Target: the PAS fold-4 domain-containing protein from an unclassified Bacillus, possibly a single domain of it.

Target sequence: MMTLVSNSNLSLNKENQLINHVDLHEVFNNMAEGCYYLNSKMEFVFINKAAEAMIEKPKKELIGVCMWNALPNYVNTDVYHYYNKAYNEQKIQSFETITEYSLIPYEIKVIPDQNGILAIFSNISER

Starting minibinder sequence: MKKINIDKLSEKELDELLDILIEELAKKGVVKVVEIDGQKVPEQKNKDGEYEVFAAFKSKNLSKKELVYAVVILILIAIIKQQ

Predicted complex (target, then binder):
Amino acid sequence: MMTLVSNSNLSLNKENQLINHVDLHEVFNNMAEGCYYLNSKMEFVFINKAAEAMIEKPKKELIGVCMWNALPNYVNTDVYHYYNKAYNEQKIQSFETITEYSLIPYEIKVIPDQNGILAIFSNISER
Amino acid sequence: MKKINIDKLSEKELDELLDILIEELAKKGVVKVVEIDGQKVPEQKNKDGEYEVFAAFKSKNLSKKELVYAVVILILIAIIKQQ
Repeated sequence: MMTLVSNSNLSLNKENQLINHVDLHEVFNNMAEGCYYLNSKMEFVFINKAAEAMIEKPKKELIGVCMWNALPNYVNTDVYHYYNKAYNEQKIQSFETITEYSLIPYEIKVIPDQNGILAIFSNISER
Repeated sequence: MKKINIDKLSEKELDELLDILIEELAKKGVVKVVEIDGQKVPEQKNKDGEYEVFAAFKSKNLSKKELVYAVVILILIAIIKQQ
């Protein structure tokens, strides 16, 4: 487990407490939104608990696997198009999609960097 | 170790957290921090050797919560790459 700052007891009810108690893995895994990072080969590097639940596959089956091989139903969808567009153009893409199996609508934001893409997706059923 | 629930933070708390996380990212040596209009913004070196603002900070389509998430992931990636 990696932590942003060591636990130094600087934290008691001060703004320094917020700083000193940030655990990056806890933030990542407690997000309401699904989130994962794909490298330049579109292989899963990180995936949080919310994304695991939405994909309905455990991360042990995903990490190191190319997304298009792990989830082939997405190859002929807007997900494939916008993920590649975000990475190739180095520009954020935002779009809505509906999962094929559960018919849940999601908004996906695809944020590229030089080494891959970050996808953040939210259930928008109540909009 | 205490849990942080990003969904329960105010906009002010998100701003403070974002500034802290950007500085932590800079400590990893992957980005430098500049100030644009009073806000800390990370820049990364592109393939041509020039510093560019991260795509996450070029867009007005991301909430502060989403910027926090993006920076958290960038820090985690930086840690892995330093191994």

All structures and binding changes here were predicted by computation, and none was checked by measurement.

## Variant 1

The binder changes were Met1→Leu + Ala55→Gly + Leu76→Ser. Met1 had no stable contact, loop residue Ala55 touched target Pro112, and Leu76, in helix 2, lay against target Leu24, His25 and Phe46. Predicted affinity decreased sharply relative to the parent, the starting design. No reliable pose emerged. A small polar serine may cover that largely hydrophobic patch poorly, though no change was tested alone.

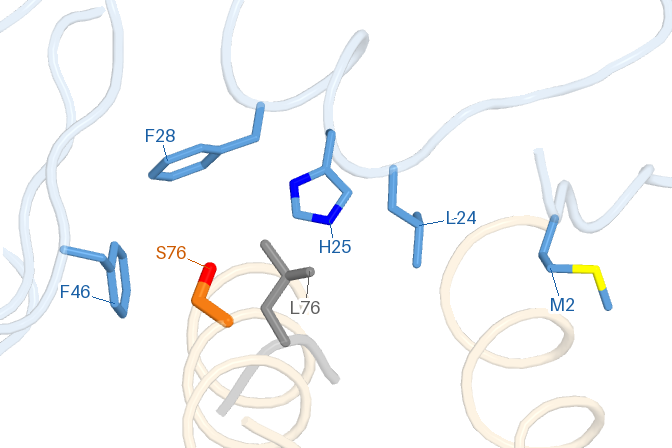
Leu76→Ser near target Leu24, His25, Phe28 and Phe46, with the old side chain gray, the new one orange and target residues blue. Dashes in these pictures mark polar contacts in a single prediction; some don't hold up in repeat predictions, and the text doesn't count them.

## Variant 2

Ile20→Val + Ala55→Val + Leu76→Phe altered helix 1's contact with target Ile19, along with the same loop and helix 2 sites. Predicted affinity declined steeply, and the binder could not be placed with confidence. All the replacements were nonpolar, so shape probably mattered as well as hydrophobicity.

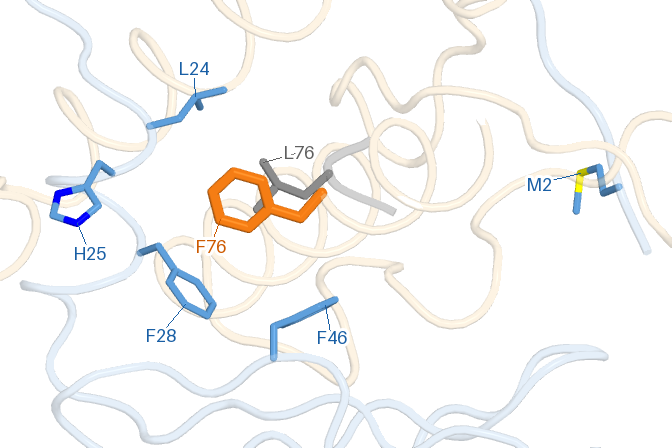
Leu76→Phe near target Leu24, His25, Phe28 and Phe46.

## Variant 3

Next came Ile20→Phe + Leu21→Ile + Ala56→Glu. Ile20 and Leu21 rested on target Ile19 and Leu4, respectively, while loop residue Ala56 grazed target Ile92 and Ile111. I read the prediction as a large loss for binding. The pose was uncertain, leaving crowding in helix 1 or a charge beside the isoleucines as guesses.

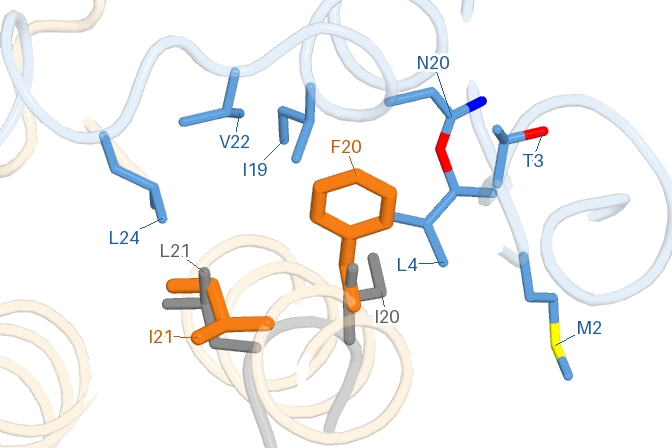
Ile20→Phe + Leu21→Ile near target Leu4, Ile19 and Val22.

## Variant 4

Glu24→Thr + Gln44→Asn shortened a helix 1 residue touching target Leu4 and a strand 2 residue touching target Gln114. Computed binding was much lower, with no dependable pose. The shorter side chains may have fallen short of their partners.

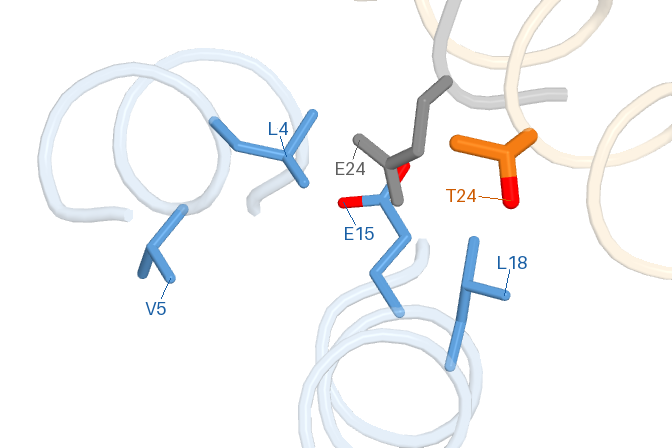
Glu24→Thr near target Leu4, Val5, Glu15 and Leu18.

## Variant 5

This variant carried Glu13→Ala + Leu17→Met + Tyr69→Thr. In helix 1, Glu13 had no lasting contact and Leu17 brushed target Val22. Tyr69, in helix 2, covered target Val27 and Met31 and hydrogen-bonded to target Glu33. Once these changes were made, the modelled interaction was severely undermined, and the placement became unreliable. Losing the broad aromatic ring was a plausible cause.

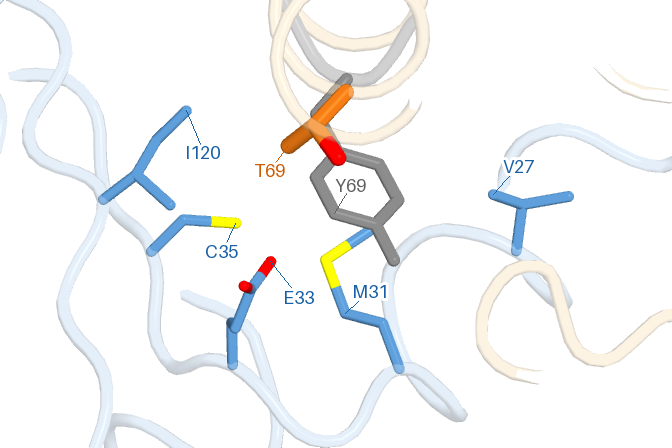
Tyr69→Thr near target Val27, Met31 and Glu33.

## Variant 6

Glu24→Tyr + Ala56→Leu + Ile79→Trp enlarged binder residues lying, respectively, on target Leu4, near target Ile92 and Ile111, and on target Met2. Predicted affinity decreased greatly relative to the parent. The added bulk may not have fitted, but there was no credible pose to show this.

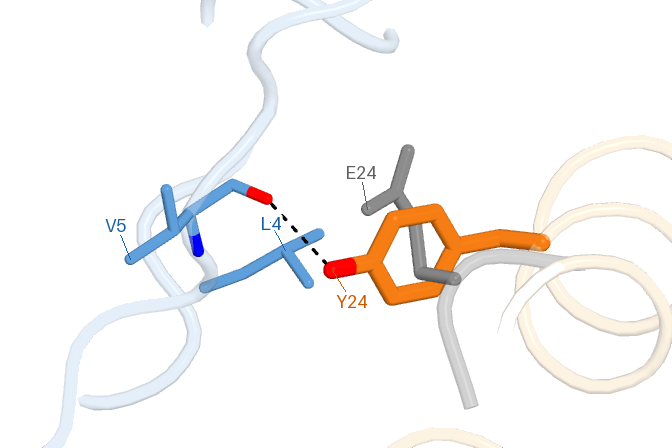
Glu24→Tyr near target Leu4 and Val5.

## Variant 7

In Asn61→Asp + Lys81→Glu, loop residue Asn61 had a backbone hydrogen bond to target Lys109, and Lys81, in helix 2, skimmed target Asn115. Predicted affinity improved, and this variant became the parent.

Asp61 kept the hydrogen bond, while Glu81 had no persistent contact. Binder Ile20 gained target Glu15, and binder Leu74 gained target Asp113. An aspartate may suit the positive charge of Lys109, but no new salt bridge appeared, and the contacts did not clearly explain the gain.

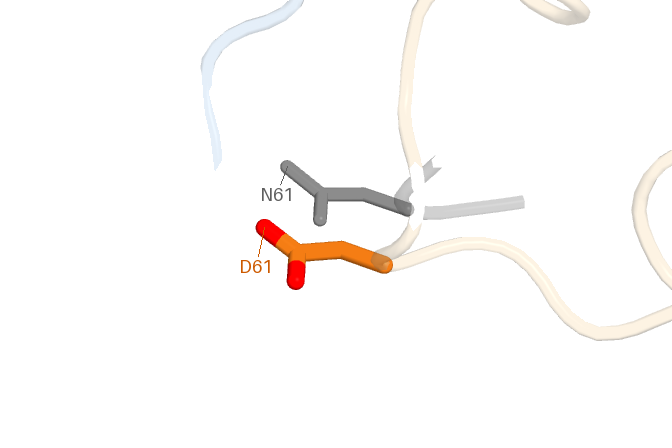
Asn61→Asp, with no target residue close enough to be drawn.

## Variant 8

Lys3→Ala + Leu76→Lys replaced a loop lysine salt-bridged to target Glu26 and the leucine on target Leu24, His25 and Phe46. To me, the prediction was a major loss for binding. Ala3 touched Glu26 without the bridge, and Lys76 lay on target Phe28 and Phe46, leaving Leu24 and His25. Both the lost ion pair and a charge in the hydrophobic patch probably cost something.

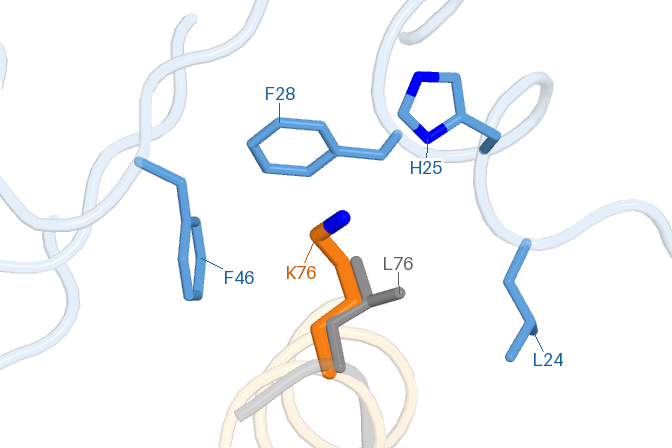
Leu76→Lys among target Leu24, His25, Phe28 and Phe46.

## Variant 9

The changes were Lys2→Asn + Leu17→Arg + Ile80→Glu. In this parent, Lys2 and Leu17 had no stable contacts, and Ile80, in helix 2, touched target Phe46. Computed binding was about steady, so the parent stayed.

The pose shifted. Asn2 grazed target His21, Arg17 hydrogen-bonded to the backbone of target Asn20, and Glu80 still met Phe46. Lost contacts, including binder Ile20's with target Glu15 and Ile19, may have offset the additions.

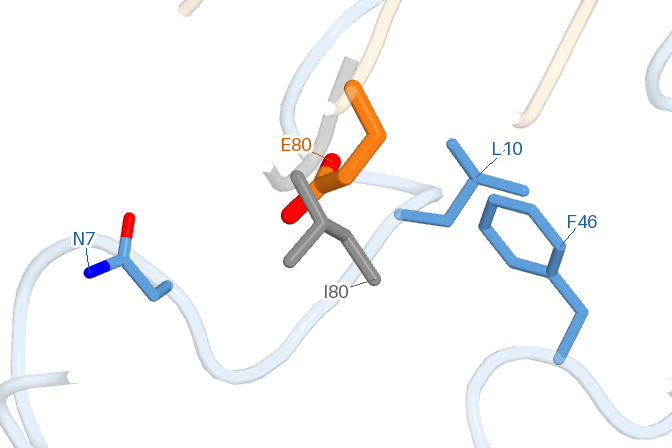
Ile80→Glu near target Asn7, Leu10 and Phe46.

## Variant 10

Ser59→Trp + Tyr69→Asp replaced a loop serine on target Ile92 and the tyrosine on target Met31. The predicted interaction was badly undermined. In a shifted pose, Trp59 found no regular partner. Asp69 touched target Ile120 and salt-bridged to target Lys109, but sat near the like charge of target Glu33. Binder Asp61 lost its hydrogen bond and binder Leu62 left Ile92, so the new bridge apparently could not make up for the disruption.

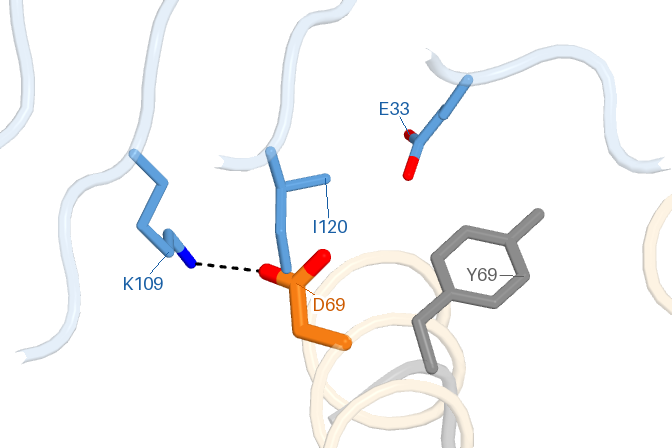
Tyr69→Asp near target Glu33, Lys109 and Ile120, with the old binder laid onto the new pose.

## Variant 11

Lys2→Leu + Lys3→Phe + Ala56→Met changed the unengaged Lys2, the Lys3 bridged to target Glu26, and the Ala56 beside target Ile92 and Ile111. Predicted affinity decreased relative to the parent.

Leu2 reached target Val5 and Leu18 and formed a backbone-to-backbone hydrogen bond with target His21. Met56 rested on Ile111. Phe3, however, only skimmed the target's N-terminus and Asn30, and the lost salt bridge may have outweighed the new packing.

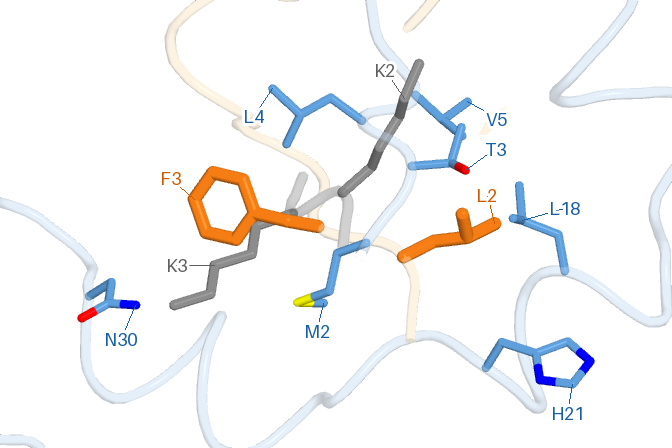
Lys2→Leu + Lys3→Phe near target Val5, Leu18, His21 and Asn30, with the old binder laid onto the new pose.

## Variant 12

Before Lys2→Met + Glu16→Leu + Glu23→Asp, Lys2 and Glu23 had no lasting contacts, while Glu16, in helix 1, lay near the like-charged target Glu15. Predicted affinity held roughly steady, and the changes were not kept. Met2 touched target Leu18, Leu16 and Asp23 found no consistent partners, and binder Ile20 lost Glu15. These peripheral changes probably mattered little or cancelled out.

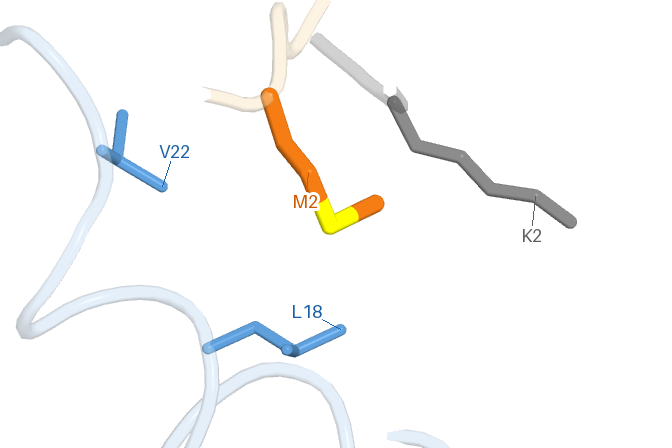
Lys2→Met near target Leu18 and Val22, with the old binder laid onto the new pose.

## Variant 13

Glu13→Gln + Ala55→Pro + Ile80→Lys replaced the unengaged Glu13, the alanine on target Pro112 and the isoleucine on target Phe46. I took the prediction as a gain for binding, and this variant became the parent.

Gln13 brushed target Asn7 and Leu10. Pro55 kept Pro112 and added target Gln90, while Lys80 kept Phe46 and added target Val45. Binder Leu74 lost target Asp113. Proline may have stiffened the loop, and lysine's hydrocarbon stem can pack while its charge stays exposed, but neither effect was isolated.

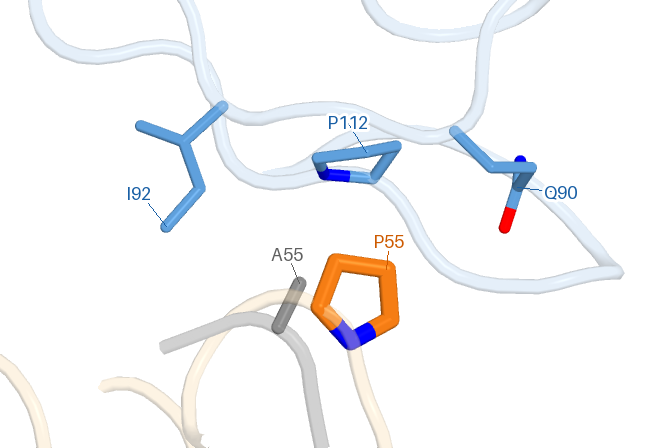
Ala55→Pro near target Gln90, Ile92 and Pro112.

## Variant 14

Ile73→Ala + Ile77→Val trimmed helix 2, where Ile73 touched target Phe28, Tyr37 and Leu118, and Ile77 touched target Tyr37 and Phe46. Computed binding was essentially steady, and the parent was retained. Ala73 met Phe46 and Leu118, and Val77 kept the isoleucine's partners. Binder Leu74 regained target Asp113, while binder Lys80 lost Phe46. This surface seemed to accommodate smaller nonpolar residues.

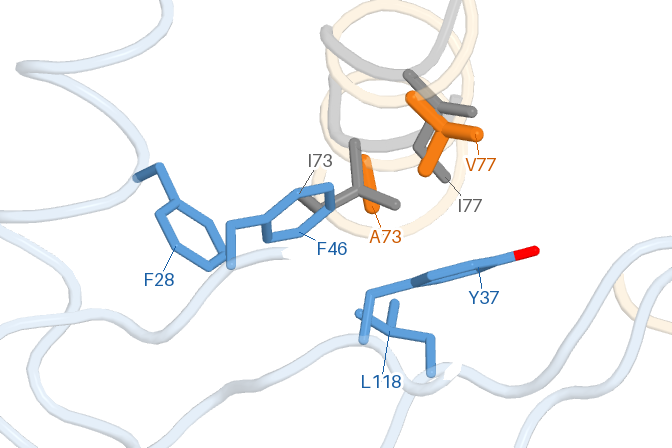
Ile73→Ala + Ile77→Val near target Phe28, Tyr37, Phe46 and Leu118.

## Variant 15

In Glu16→Asp + Asp61→Glu + Leu76→Ile, Glu16 now had no stable contact, Asp61 held its backbone bond to target Lys109, and Leu76 touched target Leu24, His25, Phe28 and Phe46. The modelled interaction was weakened.

The pose moved. Asp16 stayed unengaged, and Glu61 kept the bond and added target Ile92. Ile76 missed Phe28, and binder Lys80 lost target Val45. Isoleucine, which branches closer to the backbone, may fit this patch less well than leucine.

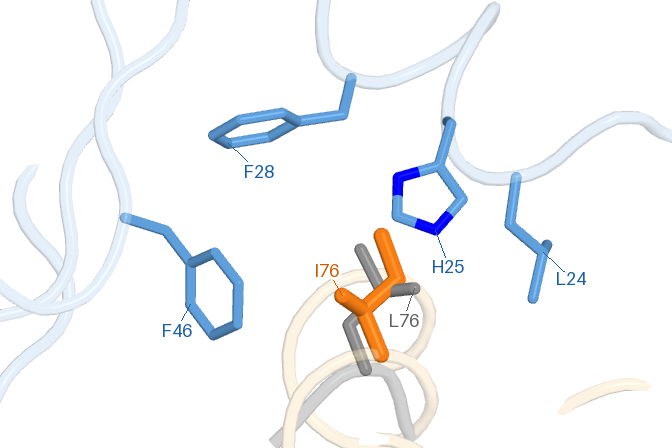
Leu76→Ile near target Leu24, His25, Phe28 and Phe46.

## Variant 16

Tyr69→Lys + Ile73→Ala replaced the ring on target Val27 and Met31 and the isoleucine on target Phe28, Tyr37 and Leu118. Predicted affinity decreased relative to the parent.

Lys69 kept Met31 but not Val27, and salt-bridged to target Glu33 while binder Lys65 lost its own bridge there. Ala73 again met target Phe46 and Leu118. Because that alanine had been tolerated alongside Val77, Lys69 was the likelier cause, apparently giving up aromatic packing just to take over an existing ion pair.

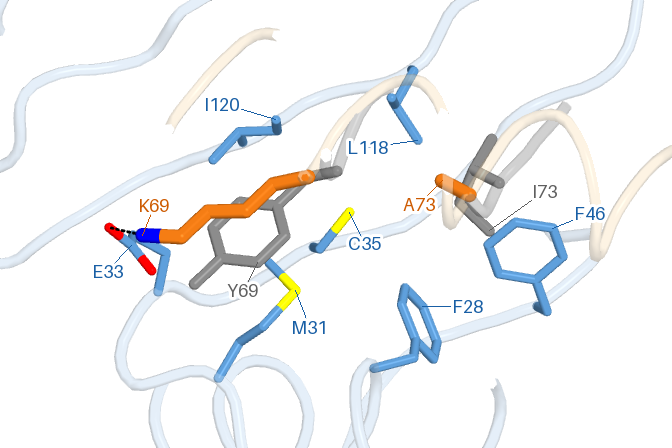
Tyr69→Lys + Ile73→Ala near target Phe28, Met31, Glu33, Phe46 and Leu118.

## The resulting design and the target's preferences

Variant 13 was best overall, carrying Glu13→Gln + Ala55→Pro + Asn61→Asp + Ile80→Lys + Lys81→Glu. It had a confidently modelled interface and was predicted to bind far better than the start.

Final sequence: MKKINIDKLSEKQLDELLDILIEELAKKGVVKVVEIDGQKVPEQKNKDGEYEVFPAFKSKDLSKKELVYAVVILILIAIKEQQ

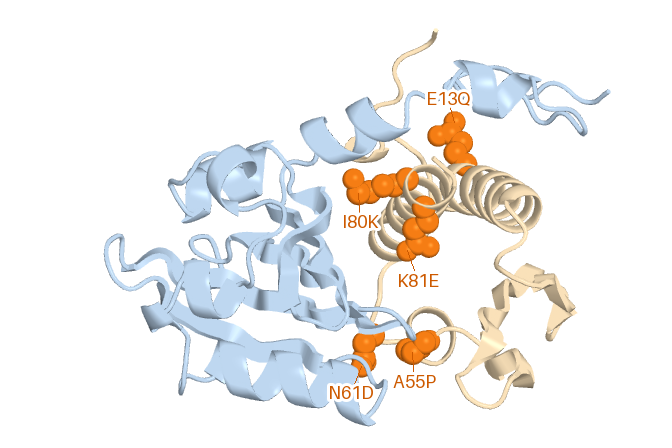
The whole final complex, with the target pale blue, the binder pale orange and side chains that differ from the start as orange spheres.

The predictions favored a largely nonpolar face on binder helix 2, with Leu76 against target Leu24, His25, Phe28 and Phe46, and aromatic Tyr69 over target Val27 and Met31. Every variant replacing either fared worse, although always with other changes. Binder positions 73 and 77 accepted smaller nonpolar residues, and position 80 tolerated a charge, with lysine in the best design.

Around this face, the favored design paired binder Lys65 with target Glu33 and binder Glu66 with target Lys109. It also placed binder Asp61 by Lys109, Pro55 against target Gln90 and Pro112, Leu62 on target Ile92 and Ile111, and Gln44 at target Gln114.

With the same caveat about combined changes, the predictions argued against enlarging binder Ala56 or Ser59, replacing binder Lys3, Ile20 or Glu24, and putting an acid at position 69 beside target Glu33. They favored keeping the hydrophobic patch covered over trading that packing for new salt bridges.